# A helical minibinder against a Streptomyces DUF1918 protein

An arginine on a strand, just ahead of a glycine-rich loop, is the landmark of this site on the target, a DUF1918 domain-containing protein from Streptomyces. All structures and outcomes here are computed predictions, not laboratory measurements.

Target sequence: MGGGAMKDGKPWVGDAVRDEVTGRKAIVTDVQHGSRYILRPHAGGGPTWVAEDPERLTVVPREQE

Starting binder, 84 residues: EEEIEREIEEIRRIVREIIKTAPNPAPAQNILEIAEGVIKAIRRAPAEQRRELKRKLLGILYDFVEEEGVEGGEEILERLRRLA

Predicted starting complex, target first:
């Protein structure tokens, strides 16, 4: 049926994303209430941050390649 | 359920090895936290989603090992490929 995408390209836990507001690449480690995305830096260290607007996140499209 | 726990256990061993051999402690701590989050999601997910979540985690670990130049990384990459 659908390939790897189950939800219209919305981020899931484990997805790599670019946060367009900060320009930072991150991994989604939790999703709360379907809209609060807990982000960790993709590389390096540092604190988590929260994106409350999934439209600011661009999923890195591994399966499309 | 017992099979998924075996796979999680293997992944946790690999993560420990990555952390032990990683050149920089802050990125190592970060990858540990990512792995723990994804593992929690794997345990809570319906069976049909677990395989994809596992593949995502393995890909994250694979990329980390390649990008950071983890000591003994080639052996770790082979183990990750075998789990995928």
């Amino acid at each position: 049926m659908g390939g790897g995408a189950m939800k219209d390209g919305k981020p899931w836990v484990g997805d790599a994303v670019r946060d367009e507001v900060t320009g930072r690449k991150a991994i989604v480690t939790d999703v709360q209430h379907g809209s609060r995305y807990i982000l960790r830096p993709h590389a390096g260290g540092g604190p988590t941050w929260v994106a409350e607007d999934p439209e600011r996140l661009t999923v890195v499209p591994r399966e499309q390649e | 359920e017992e099979e998924i726990e075996r796979e999680i256990e293997e992944i946790r061993r690999i993560v420990r090895e990555i952390i032990k051999t990683a050149p920089n402690p802050a990125p190592a701590q970060n990858i540990l936290e990512i792995a723990e989050g994804v593992i929690k999601a794997i345990r809570r997910a319906p069976a049909e989603q677990r395989r994809e979540l596992k593949r995502k985690l393995l890909g994250i670990l694979y990329d980390f090992v390649e990008e950071e130049g983890v000591e003994g990384g080639e052996e770790i990459l082979e183990r990750l490929r075998r789990l995928a």

That arginine is R40. From binder helix 2, E33 forms a salt bridge with it, and I34 lies against both R40 and target I27. Binder N30 hydrogen-bonds to the target backbone at P41 and G44, while binder P27 and A41 touch target G44 and V13, respectively. From helix 3, K56 pairs with target D15, D63 pairs with target R62, and I60 covers target G14 and I27. Each mutant is compared with the template, meaning the best design so far.

Mutant 1. With P27A + G59A + I76H, the binder is predicted to hold the target more tightly. A27 keeps the proline's contact with target G44, A59 reaches target R62 where glycine made no lasting contact, and position 76 on helix 4 stays off the interface. Alanine generally suits a helix better than proline or glycine, which may help, but no substitution is tested alone. All three enter the template.

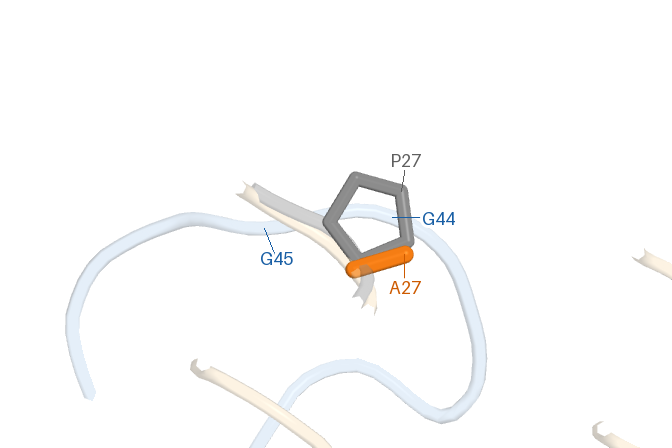
P27A beside target G44 and G45, with the old side chain gray, the new one orange and target residues blue. These views use one predicted model apiece and draw its polar contacts as dashes; the description keeps to bonds found in a majority of the models.

Mutant 2. The E1S variant shows better predicted binding and becomes the template. Neither glutamate nor serine at the binder's N-terminus keeps contact with the target, so the interface does not explain the gain.

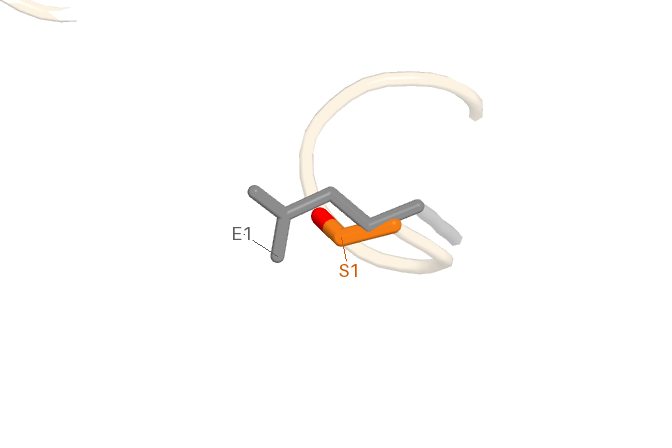
E1S, with no target residue near enough to draw.

Mutant 3. The expectation is that N30K greatly weakens binding. In the template, this asparagine hydrogen-bonds to target R40 as well as the backbone of P41 and G44; with lysine, the binder cannot be placed reliably. Lysine is longer, cannot accept a hydrogen bond and brings positive charge toward R40, any of which could be responsible.

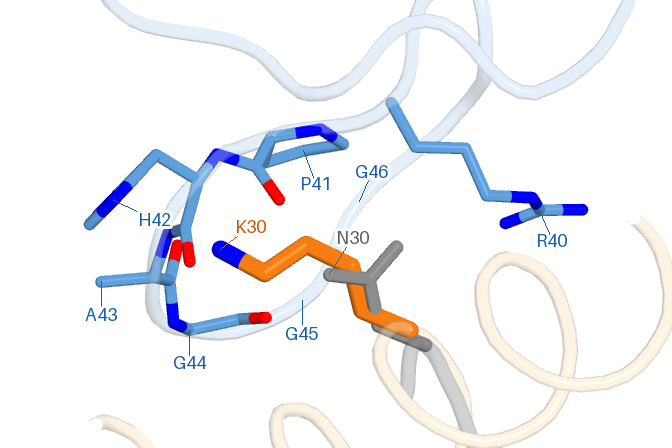
N30K overlaid on the template's pose, with target R40, P41 and the loop from H42 to G46.

Mutant 4. Once A27Q + N30L + K56W is made, the modelled interaction is severely undermined, and no convincing complex emerges. Leucine cannot supply the side-chain hydrogen bonds of binder N30, tryptophan cannot replace the salt bridge to target D15, and glutamine adds bulk beside target G44. Their shares of the damage cannot be separated.

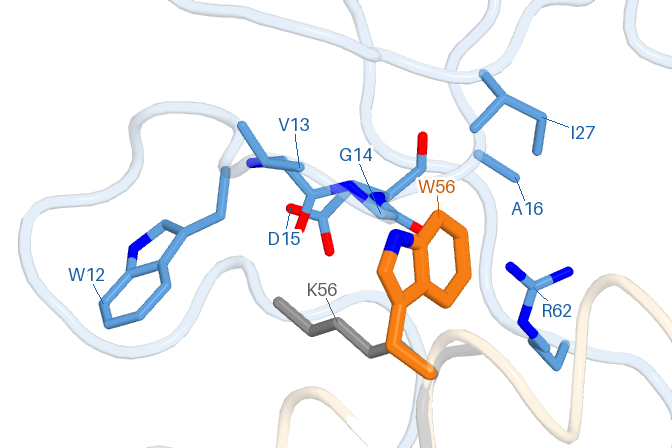
K56W overlaid on the template's pose, near target W12, G14, D15 and R62.

Mutant 5. With N30H, the binder is predicted to hold the target far more loosely, and its position becomes uncertain. Histidine can both donate and accept hydrogen bonds, so polarity alone seems insufficient. Its ring probably cannot reproduce the amide's fit between target R40 and the backbone of P41 and G44.

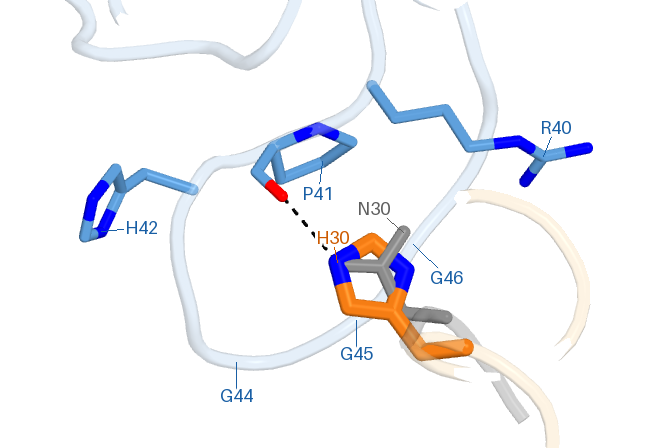
N30H among target R40, P41, H42 and G44 to G46.

Mutant 6. The N30M + E33Q + V38A variant shows much poorer computed binding, with no dependable docking. On helix 2, methionine removes the hydrogen-bonding amide, glutamine removes a negative charge beside target R40, and alanine trims a valine that only grazes target V13 and G14. The single mutants make position 30 the likeliest cause.

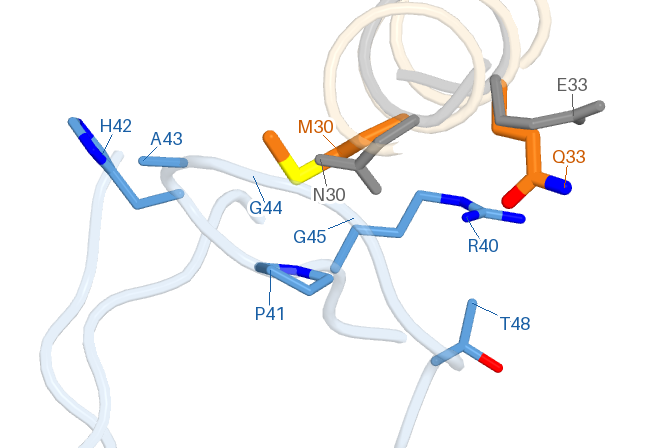
N30M + E33Q superimposed on the template's pose, near target R40, P41 and G44.

Mutant 7. The prediction is that I34W + K56H + E66S sharply weakens binding. The complex is poorly defined even though binder N30 remains. Tryptophan may be too large for the isoleucine's place against target I27, T29 and R40, and a shorter, mostly neutral histidine would be a poor partner for target D15. Binder E66 has no persistent contact to lose.

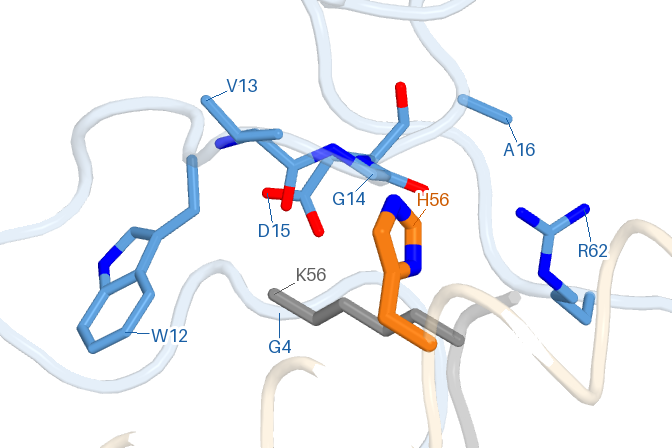
K56H superimposed on the template's pose, near target W12, G14 and D15.

Mutant 8. Once N30D + Q49E + A84L is made, the predicted interaction is badly undermined. The new aspartate forms a salt bridge with target R40, but bonds to the backbone of G45 in place of P41 and G44, and binder A27 loses G44. Binder E49 stays on target W12 and adds a salt bridge to K7, binder V38 gains target V13, and L84 remains out of contact. The new charge pairs apparently cannot make up for the altered hold on the loop.

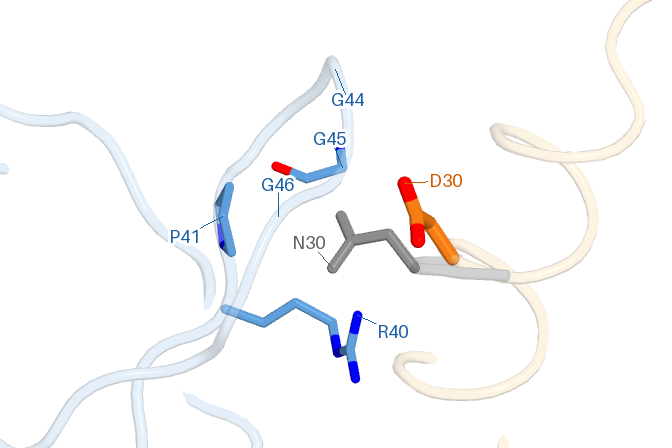
N30D with target R40, P41 and G44 to G46.

Mutant 9. With A27N + E33A + A59E, the binder is expected to hold the target much more loosely. Locally, the changes look reasonable: N27 hydrogen-bonds to the backbone of target G44, A33 still touches target R40, and E59 gains a salt bridge with target R62. However, binder N30 loses its own bond to G44, and binder I60 leaves target I27. The new contacts may form at the expense of more useful ones.

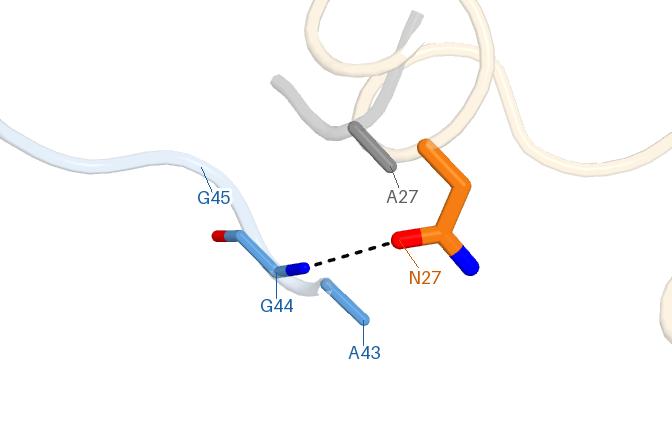
A27N beside target A43, G44 and G45.

Mutant 10. The I34A variant shows essentially unchanged predicted binding. Alanine keeps target I27 but no longer reaches T29 or R40. Elsewhere, binder D63 settles against target H42 with a hydrogen bond, while binder Q49 leaves target W12. Either these shifts balance or the isoleucine's extra reach matters little. The template keeps I34.

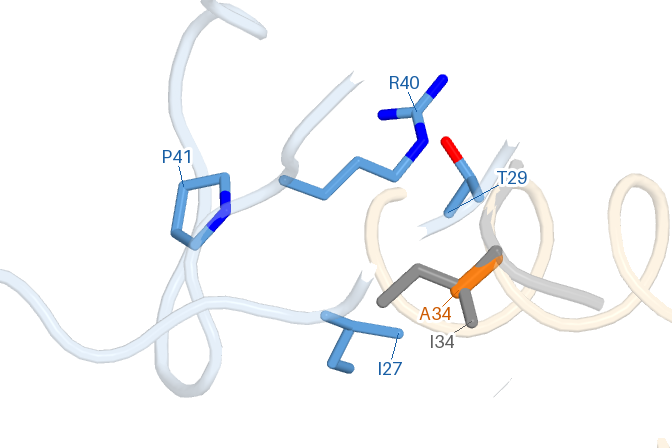
I34A facing target I27, T29, R40 and P41.

Mutant 11. The expectation is that Y62R, on binder helix 3, strengthens binding, and it is carried forward. Neither side chain steadily engages the target, so the contacts offer no explanation. An indirect effect on the helix is possible, since arginine generally favors helices more than tyrosine does.

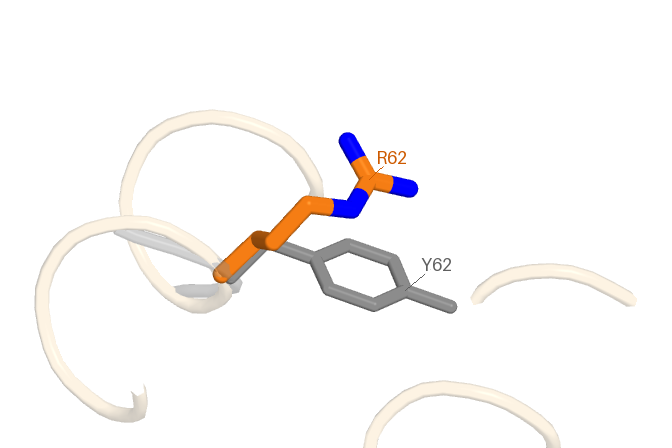
Binder Y62R, with no target residue close enough to show.

Mutant 12. Once A27L + I60V + E67L is made, the computed interaction is strongly undermined. L27 still meets target G44, and binder N30 now also leans on target R40. The shorter V60 keeps target I27 but loses G14, and L67 brushes only target A43 where glutamate also brushes H42. Thinner packing at G14 may contribute, but these modest changes hardly explain so large a loss.

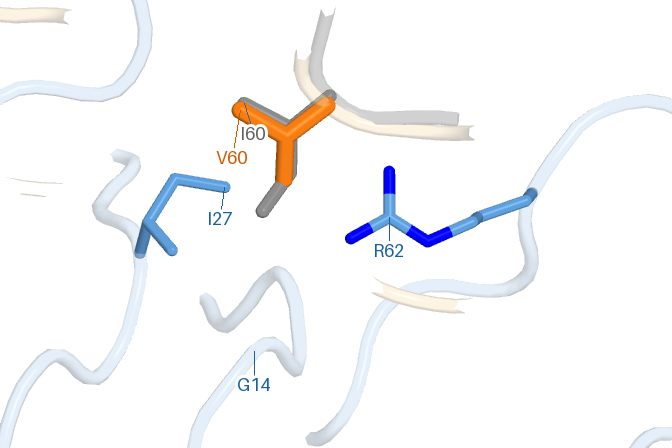
I60V with target G14, I27 and R62.

Mutant 13. With N30K + E33Q + E52Q, the binder is modelled as holding the target far more loosely, without a trustworthy placement. The glutamines neutralize side chains that rest on target R40 and W12, respectively. Since N30K alone is just as disruptive to placement in mutant 3, little can be inferred about either one.

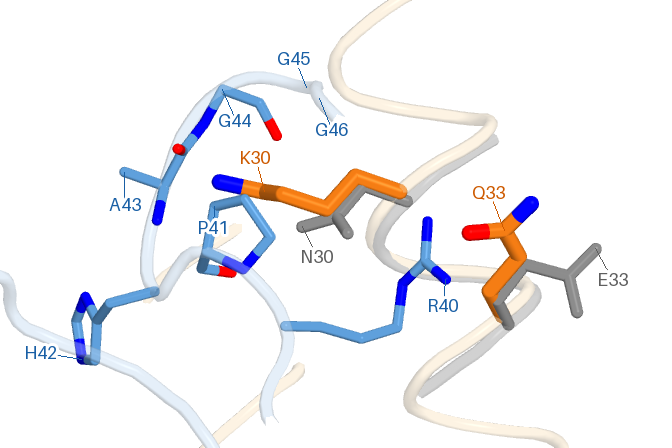
N30K + E33Q overlaid on the template's pose, beside target R40 through G46.

Mutant 14. The A26E + N30D + A59K variant shows far poorer predicted binding and no well-defined complex. Glutamate puts a charge where alanine skims target G44 and G45, and lysine places a like charge beside target R62. Aspartate lacks asparagine's hydrogen-bond donor, a plausible handicap both here and in mutant 8.

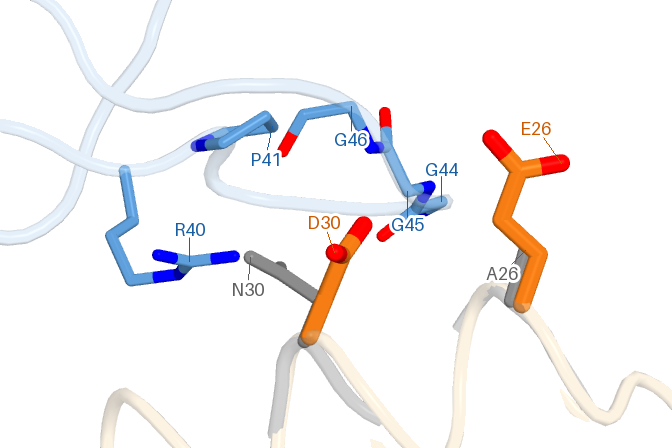
A26E + N30D superimposed on the template's pose, near target R40, P41 and G44 to G46.

Mutant 15. The prediction is that A26N + I34E + E48F greatly weakens binding, leaving the arrangement of the chains in doubt. In the template, binder A26 is marginal to the interface and E48 makes no stable contact, so suspicion falls on I34E. A carboxylate may be costly to bury against target I27, even with R40 nearby.

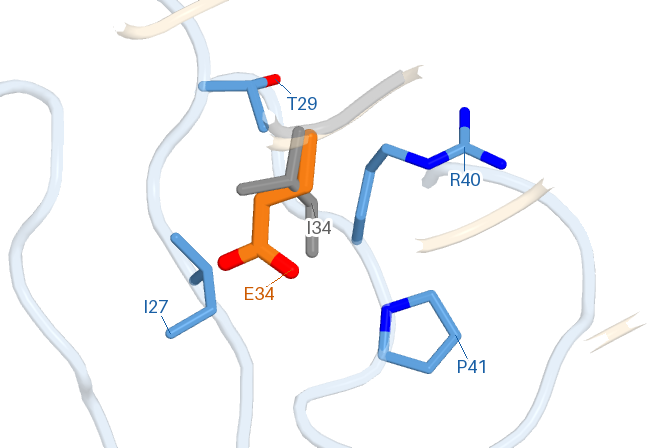
I34E overlaid on the template's pose, facing target I27, T29, R40 and P41.

Mutant 16. Once Q49W + K56L + I60L is made, the modelled interaction is heavily undermined, and the binder has no reliable seat. All three positions lie on helix 3, where the template covers target W12, G14 and I27. Leucine cannot keep the lysine's salt bridge to target D15, and the other substitutions reshape the packing. A more hydrophobic face does not seem to compensate.

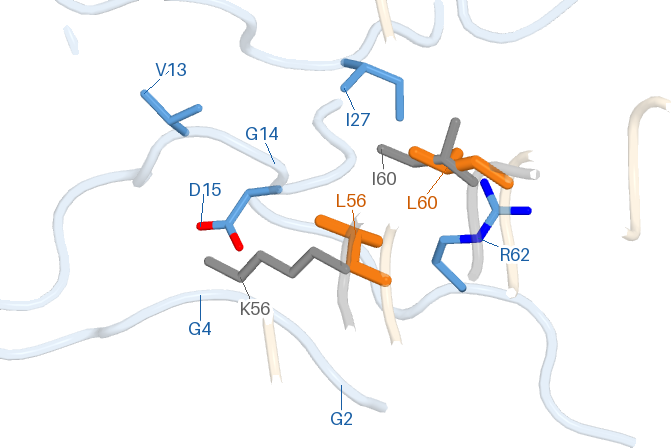
K56L + I60L near target V13, G14, D15, I27 and R62.

Mutant 17. With A47P, the binder is predicted to hold the target about as well as the template does. Neither residue has a lasting target contact, and proline is often tolerated near the start of a helix, as it appears to be in helix 3. The template keeps A47.

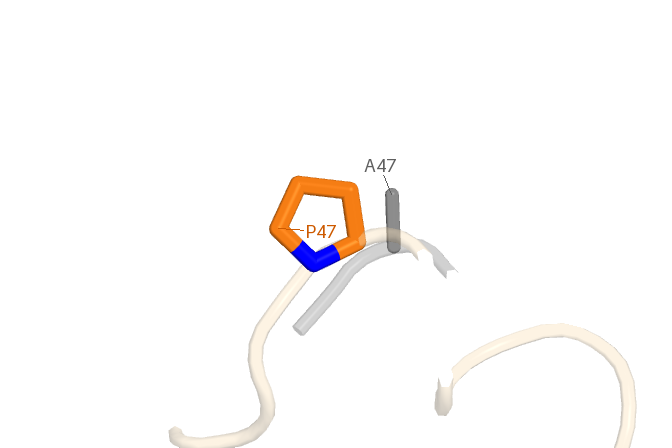
A47P, with no target residue within drawing distance.

Mutant 18. The N30A + L53I + E67N variant shows much poorer computed binding, and no credible pose results. Alanine removes the side-chain hydrogen bonds to target R40, P41 and G44, isoleucine changes the shape presented to target W12, and asparagine replaces a glutamate that only skirts target H42 and A43. Loss of binder N30 is again the likeliest explanation, though it is not isolated here.

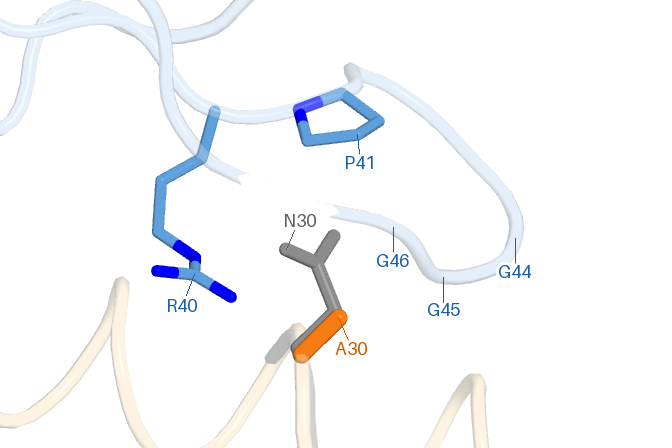
N30A superimposed on the template's pose, with target R40, P41 and G44 to G46.

The best design overall is mutant 11, which carries E1S + P27A + G59A + Y62R + I76H. It is predicted to bind far better than the starting design, with a confidently modelled interface.

Final sequence: SEEIEREIEEIRRIVREIIKTAPNPAAAQNILEIAEGVIKAIRRAPAEQRRELKRKLLAILRDFVEEEGVEGGEEHLERLRRLA

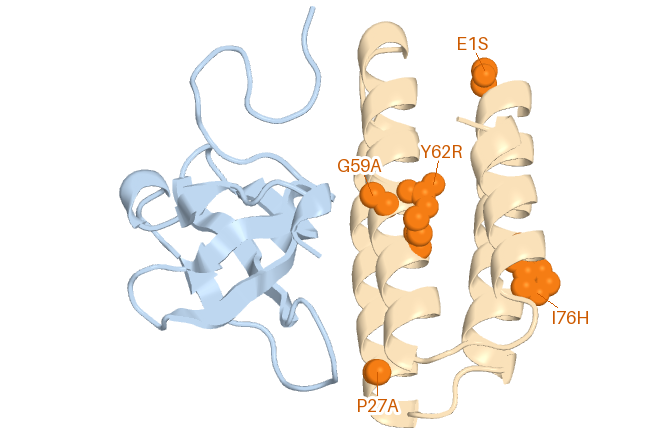
The whole final complex, with the target pale blue, the binder pale orange and side chains that differ from the start as orange spheres.

Above all, the predictions favor asparagine at binder position 30, where a compact, neutral amide links target R40 with the backbone of P41 and G44. Every mutant replacing it fares far worse, although only lysine and histidine are tested alone. Around it on helix 2, the favored arrangement has A27 against target G44, E33 against target R40 and A41 against target V13. Position 34 appears to want a small or medium nonpolar side chain over target I27, with alanine serving about as well as isoleucine.

On helix 3, the predictions favor keeping a positive K56 for target D15, an isoleucine at 60 spanning target G14 and I27, and a small A59 beside target R62, while Q49, E52 and L53 rest on target W12. These preferences are less certain because they come from combined substitutions. With the same caution, they argue against a large ring or an acid at binder position 34, a charge at 59, and new salt bridges gained while the hold on the glycine-rich loop is disturbed. Positions away from the target, such as binder 1 and 62, can also improve predicted binding, for reasons the contacts do not reveal.